# A helical minibinder against a cupin domain

The target is a cupin domain-containing protein from the Terrabacteria group: MAGQQVTSLDAPDQVLDMERGRFDIVHIAGGGVGRATFQPGWKWSEHEKPVVGGGDYCEAPHFLYVATGRLHVVMSDGDEVELKAGDIATIPAGHDGWVVGDEPVTMIDFGGVAKPF

The starting design is a 92-residue minibinder: QKASSKSISFRILLTRILILLEKIVKNIAEILRLKGDDDDDDDEEELVEEVKSLAKKLAKNLSPKEASKIYFKVQNMYYKAKRALERARERQ

A model of the two together, with the target as the first chain:
Amino acid sequence: MAGQQVTSLDAPDQVLDMERGRFDIVHIAGGGVGRATFQPGWKWSEHEKPVVGGGDYCEAPHFLYVATGRLHVVMSDGDEVELKAGDIATIPAGHDGWVVGDEPVTMIDFGGVAKPF
Amino acid sequence: QKASSKSISFRILLTRILILLEKIVKNIAEILRLKGDDDDDDDEEELVEEVKSLAKKLAKNLSPKEASKIYFKVQNMYYKAKRALERARERQ
Repeated sequence: MAGQQVTSLDAPDQVLDMERGRFDIVHIAGGGVGRATFQPGWKWSEHEKPVVGGGDYCEAPHFLYVATGRLHVVMSDGDEVELKAGDIATIPAGHDGWVVGDEPVTMIDFGGVAKPF
Repeated sequence: QKASSKSISFRILLTRILILLEKIVKNIAEILRLKGDDDDDDDEEELVEEVKSLAKKLAKNLSPKEASKIYFKVQNMYYKAKRALERARERQ
């Protein structure tokens, strides 16, 4: 039986670097938590897809808290949502997304990117 | 007295990649079972070969950066295979 666990996204267990963006992941509670940091001009299909490969859309579902900035999300079926600071969202698999405006987007992800199983 | 936290984190990352690869293969096997004798199996066979190729890369000396990139690729493949399985089940 585990007691309290403490870790920090400032000392991540894994990192993905890309142009205009970074994803930090910590391993905790048998799963994980991520932090996305995306600069103005970042777009998943332009900046993350070339690094990680795969198809035209991000297939990982997200469970997000948006700490700063504004992120536009388009689903493969055409549905759209725009997230802003303070928002909590679930984003299903099959999407693209990009930073809106001149403020960096920072988000915490409790979903499938950090804990797929 | 234990391995460093960096070494432990790297082993966890590699283990997670391997688990995801296994789940991809299991999901593909179930998709093929649901399709039966469908001649349209080329996509599933190519994905299995990609899984094998990635598994071979994990047996080499990888840097943490390389392993993290593979993790993100493999998780994307996993979710894609999971959606494909869900769609195959809906057709039943």

The site spans the target's strand residues D13 to L16, F23, I25 and H27, its helical V51 and V52, and loops that include E59 to P61 and G112 to F117. The binder meets it with helix 1 (S9 to K23) and helix 3 (S68 to R83). Every structure and binding effect here is computed rather than measured.

## Helix 3 and the hydrophobic patch

Problem: Do L13T, K80R and R91A together weaken or strengthen the starting design's grip?

Solution: They greatly strengthen the predicted grip, and this variant becomes the current lead. Binder T13 touches target Q14 as leucine did, R80 shifts from target E59 to G54, and position 91 makes no steady contact either way. Binder S9 gains a backbone hydrogen bond to target D13 and Y71 reaches target I25, while bonds to target G31 and Q14 disappear. No single change can take the credit.

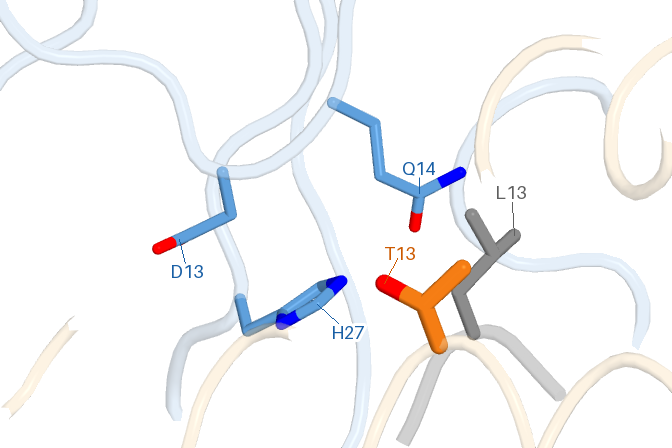
L13T beside target D13, Q14 and H27, with the old side chain gray, the new one orange and target residues blue. Only one of the repeated predictions is pictured each time, with dashes for its possible hydrogen bonds; the text goes by what most predictions agree on, which may be fewer bonds.

Problem: Does the R16L, F72Y, R87E variant show enhanced affinity over the current lead?

Solution: No, predicted affinity is greatly diminished, and no reliable pose emerges. In the lead, binder F72 lies against target V15, L16, F23, I25 and V113, a greasy patch that may not suit a hydroxyl. Leucine also cannot make binder R16's hydrogen bond to the backbone of target A114. R87 had no steady contact.

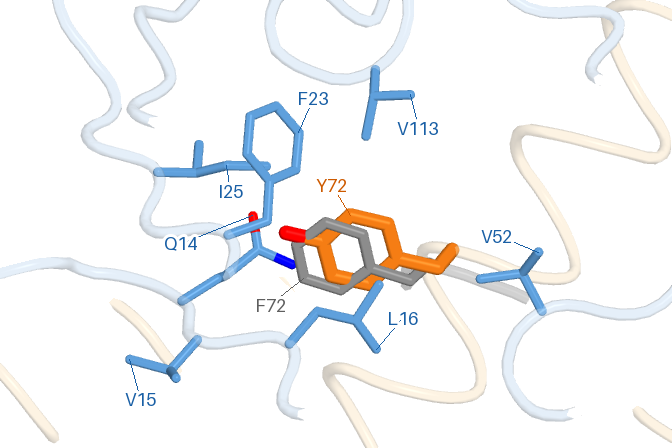
F72Y among target V15, L16, F23, I25 and V113.

Problem: What is the effect of F72L, K73R and N76R on affinity?

Solution: Predicted affinity decreases sharply. Binder L72 keeps only target L16 and V113, suggesting that leucine underfills the patch, and R73 only grazes target V52. Binder R76 adds hydrogen bonds to the target backbone at G53, G55 and Y57, but they do not rescue the variant.

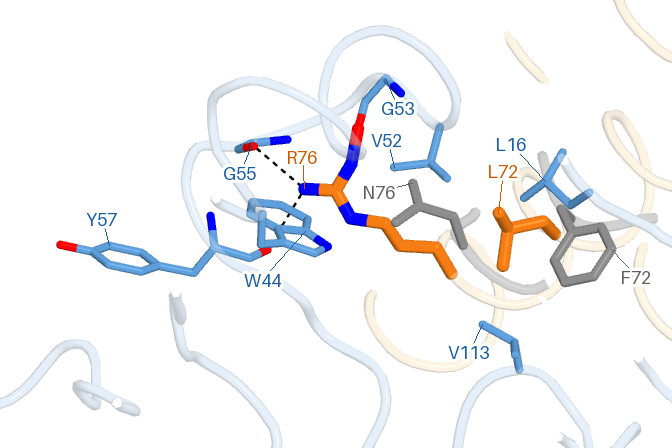
F72L and N76R with target L16, W44, V52, G53, G55, Y57 and V113.

Problem: Do F72Y, K73L and R83Q loosen or tighten the grip?

Solution: They loosen the predicted grip severely, leaving the binder's placement uncertain. Tyrosine at 72 is again a suspect, but the variant also replaces binder K73, which touched target V52, and R83, which formed a salt bridge with target E59.

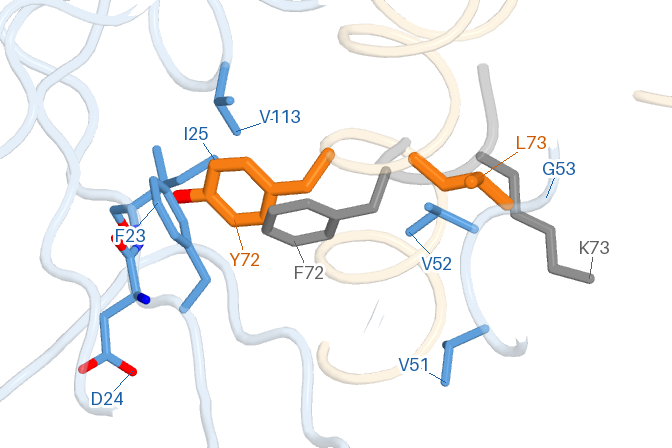
F72Y and K73L, laid onto the earlier design's pose, near target F23, I25, V51 and V52.

Problem: Is affinity enhanced by S68A, Q75E and R80K?

Solution: No, computed affinity is much diminished, with no dependable pose. Alanine lacks the hydroxyl of binder S68, which hydrogen-bonded to the backbone of target V15. E75 would put a charge beside hydrophobic target V113, plausibly a costly placement. K80 merely restores the starting residue.

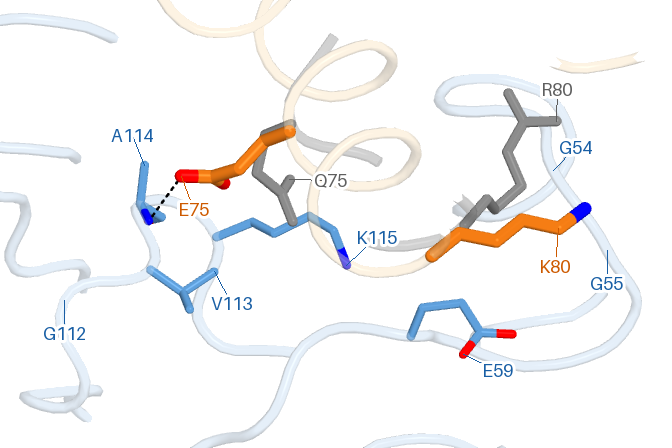
Q75E and R80K near target G54, E59 and V113.

Problem: How do S9T, K73E and R83N affect affinity?

Solution: Predicted affinity drops steeply, and the complex does not settle into a credible arrangement. Threonine's extra methyl might disturb binder S9's hydrogen bonds to target D13. The other changes reverse a charge beside target V52 and remove the partner of target E59, so the cause stays open.

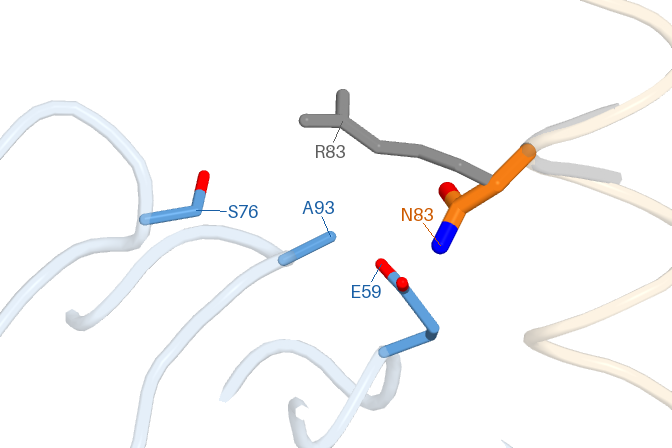
R83N, laid onto the earlier design's pose, with target E59, S76 and A93.

Problem: Do I12T, K69L and F72L weaken or strengthen the hold?

Solution: They weaken the predicted hold greatly. Binder T12 only brushes target H27, where isoleucine rested. Binder L69 reaches target L16, but L72 loses target V15, F23 and I25 while picking up V52. Both variants with L72 give up those same residues, which suggests the patch prefers a broad ring.

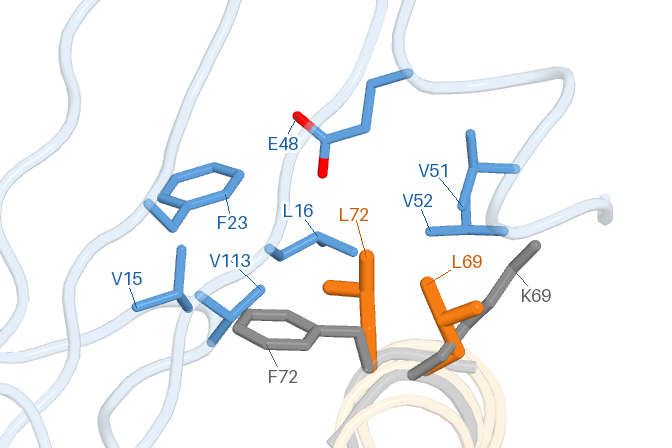
F72L and K69L with target V15, L16, F23, V52 and V113.

## Helix 1 and the target's V113–F117 loop

Problem: Does the R16K, L20I, Y71F variant bind more tightly than the current lead?

Solution: No, it is predicted to bind far less tightly, although each change looks conservative. Binder K16 trades target A114 and F117 for G31 and P116, and I20 loses target P116. Without a hydroxyl, binder F71 loses the hydrogen bond to the backbone of target V113. Similar side chains need not make the same contacts.

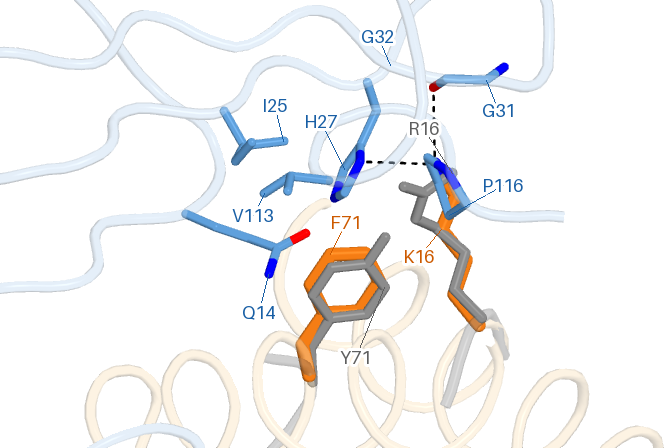
R16K and Y71F with target Q14, H27, G31, V113 and P116.

Problem: What do S9A, L20E and Y71L do to affinity?

Solution: Expected affinity decreases greatly, and no pose can be trusted. The binder loses the hydroxyls that face target D13 and V113, and a charge replaces the leucine lying on target P116 and F117. Any of these could matter.

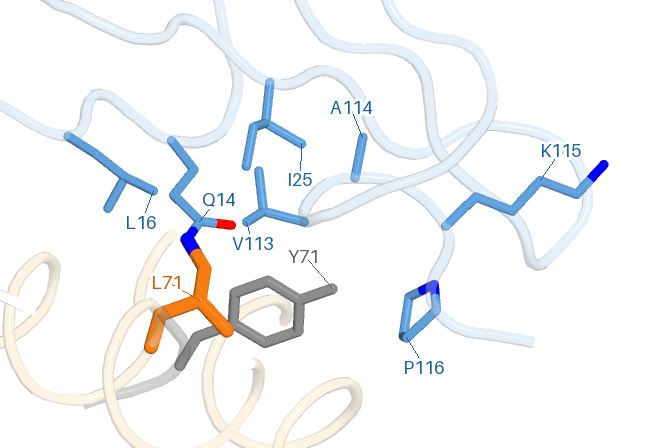
Y71L near target Q14, I25, V113 and P116.

Problem: Is the grip weaker or stronger with R16F, I19V and L20Y?

Solution: The modelled grip is weaker, though the loss is less severe than the preceding ones. Binder F16 keeps only target H27, V19 loses steady contact, and Y20 just skims target V113 and A114. All three positions let go of target F117, a likely reason for the decline.

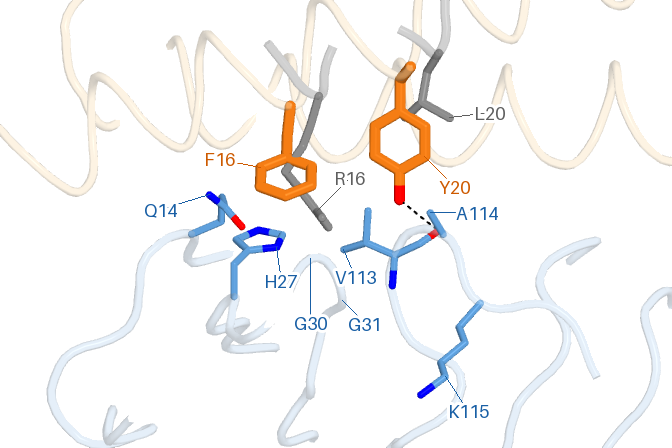
R16F and L20Y near target H27, V113 and A114.

## The target's loops around E59 and V113

Problem: Does the Q75A variant show enhanced affinity over the current lead?

Solution: Yes, predicted affinity is enhanced, and this becomes the current lead, with the earlier L13T, K80R and R91A retained. Alanine touches target V113 as glutamine did. Binder Y79 now reaches V113 too, and binder R16 gains a hydrogen bond to target Q14. A small nonpolar side chain may let the helix sit more snugly, consistent with the poor showing of the variant containing Q75E.

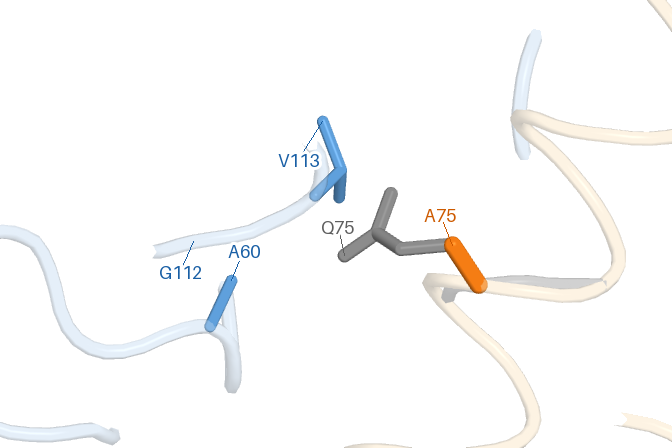
Q75A beside target A60, G112 and V113.

Problem: What effect do I19T, Y79M and R80E have on affinity?

Solution: Computed affinity falls sharply, with no convincing pose. Binder Y79 spanned target E59 to P61, G112, V113 and P116 and hydrogen-bonded to the G112 backbone, a role methionine is unlikely to fill. Binder E80 could repel target E59, and T19 offers target F117 less hydrophobic surface.

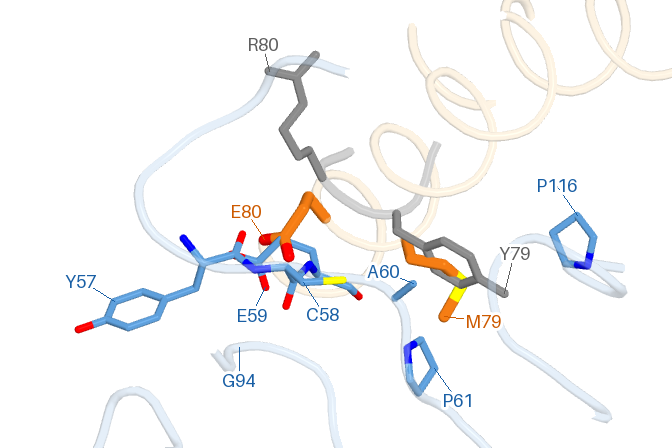
Y79M and R80E, laid onto the earlier design's pose, near target E59, A60, P61 and P116.

Problem: Do L20V, F72R and R80K weaken or strengthen the grip?

Solution: They weaken the predicted grip greatly, and the binder finds no clear placement. Arginine at 72 would push a charge into the hydrophobic patch, the likeliest problem. The binder also shortens its side chain against target P116 and F117 and alters the one against G54 and E59.

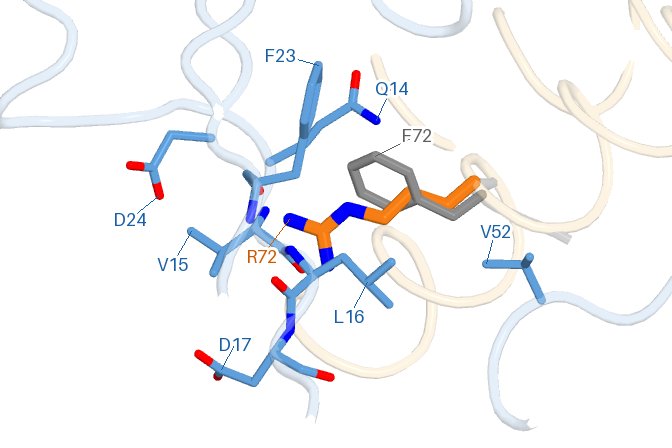
F72R, laid onto the earlier design's pose, near target V15, L16, F23 and V52.

Problem: Does I19K give enhanced affinity?

Solution: No, predicted affinity is comparable, and the current lead stays. Binder K19 lies against target F117 as isoleucine did, presumably using the hydrocarbon part of its side chain.

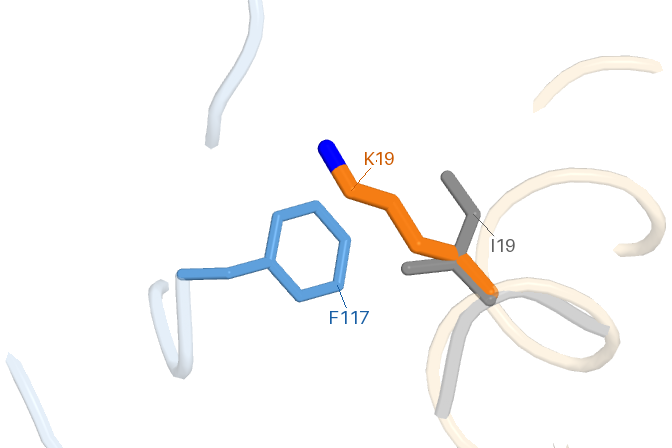
I19K beside target F117.

Problem: How does affinity respond to Y71F, Y79H and R83A?

Solution: Predicted affinity decreases greatly. Binder F71 keeps target Q14 and I25 but loses the hydrogen bond to V113. H79 preserves most of tyrosine's contacts, though not target V113, and A83 gives up the salt bridge to target E59. Binder R16 also loses its bonds to target Q14 and A114.

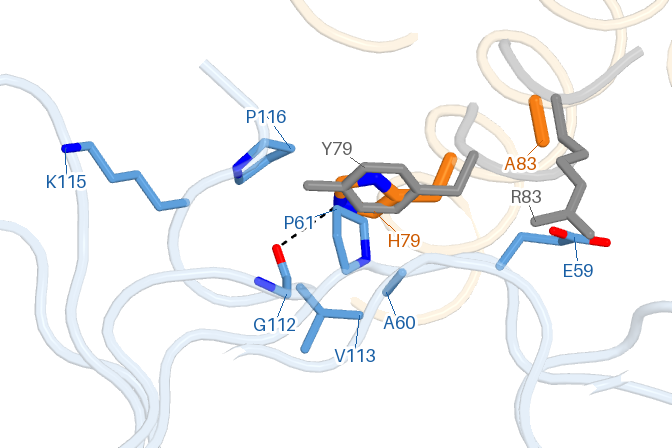
Y79H and R83A with target E59, A60, P61, G112, V113 and P116.

Problem: Does R83A alone weaken or strengthen the grip?

Solution: Neither: the predicted grip is essentially unchanged, and the change is not kept. Alanine still touches target E59, so the salt bridge appears dispensable. That points to the tyrosine changes as the main trouble in the previous variant.

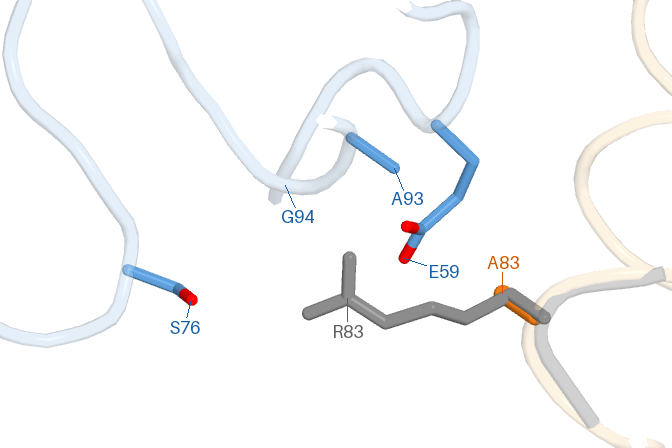
R83A near target E59 and A93.

## Around target D13 and Q14

Problem: Does the Y71M variant show enhanced affinity over the current lead?

Solution: No, predicted affinity is greatly diminished. Methionine touches target Q14 and P116 but loses I25 and the hydrogen bond to V113, and binder Y79 also slips off V113. Together with the variants carrying F71 or L71, this suggests that tyrosine's hydroxyl, held in place by its ring, matters here.

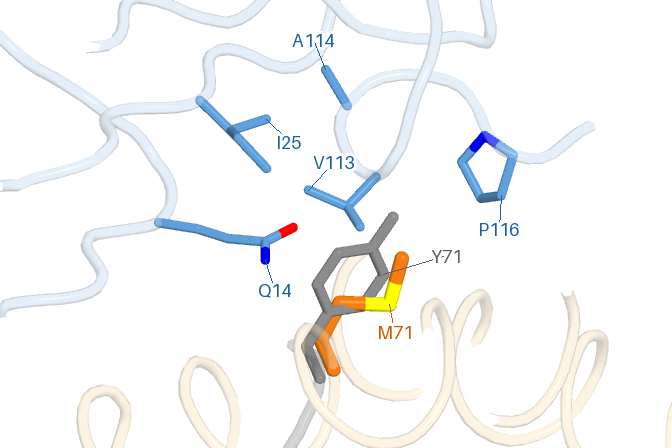
Y71M with target Q14, I25, V113 and P116.

Problem: What is the effect of S9K on affinity?

Solution: Predicted affinity decreases sharply. Lysine might seem a natural partner for target D13, yet it makes no steady contact, and serine's hydrogen bonds vanish. Binder K6 pairs with D13 instead, while I12 leaves target H27 and T13 leaves target Q14. Helix 1 appears to shift without its short anchor.

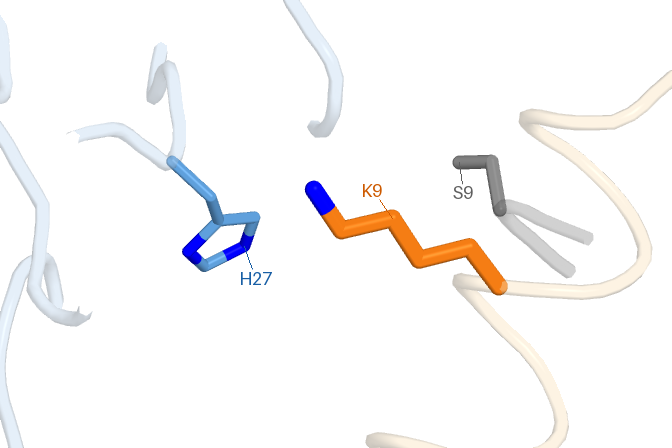
S9K, with the old binder laid onto the new pose, near target H27.

## What this target wants from a binder

The best design carries L13T, Q75A, K80R and R91A. It is predicted to bind far better than the start, with a confidently modelled interface.

Its sequence: QKASSKSISFRITLTRILILLEKIVKNIAEILRLKGDDDDDDDEEELVEEVKSLAKKLAKNLSPKEASKIYFKVANMYYRAKRALERAREAQ

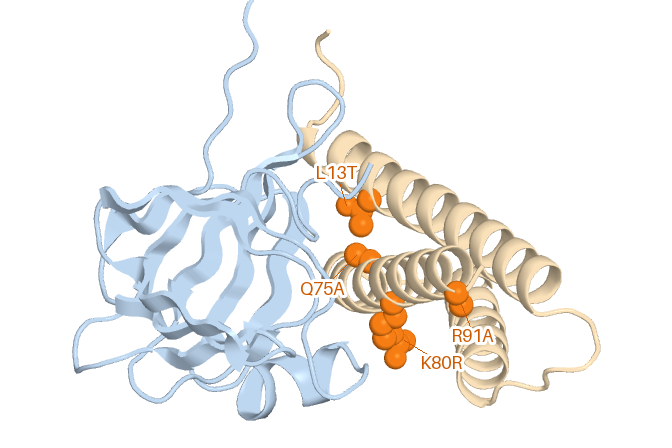
The whole final complex, target pale blue and binder pale orange, with side chains that differ from the start as orange spheres.

On binder helix 3, the predictions favor tyrosine at 71, hydrogen-bonded to the backbone of target V113, and small, nonpolar alanine at 75. They also favor phenylalanine at 72 in the hydrophobic patch and tyrosine at 79 across the loops, though those positions were only changed alongside others.

On helix 1, they favor serine at 9 against target D13. Less directly, they support arginine at 16 reaching target Q14 and A114, and leucine at 20 on target P116 and F117. Position 19 tolerates lysine, and position 83 can do without its salt bridge.

The predictions argue against removing the hydroxyl at 71, putting a long side chain at 9, placing a smaller or more polar residue at 72, and pulling helix 1 away from target F117.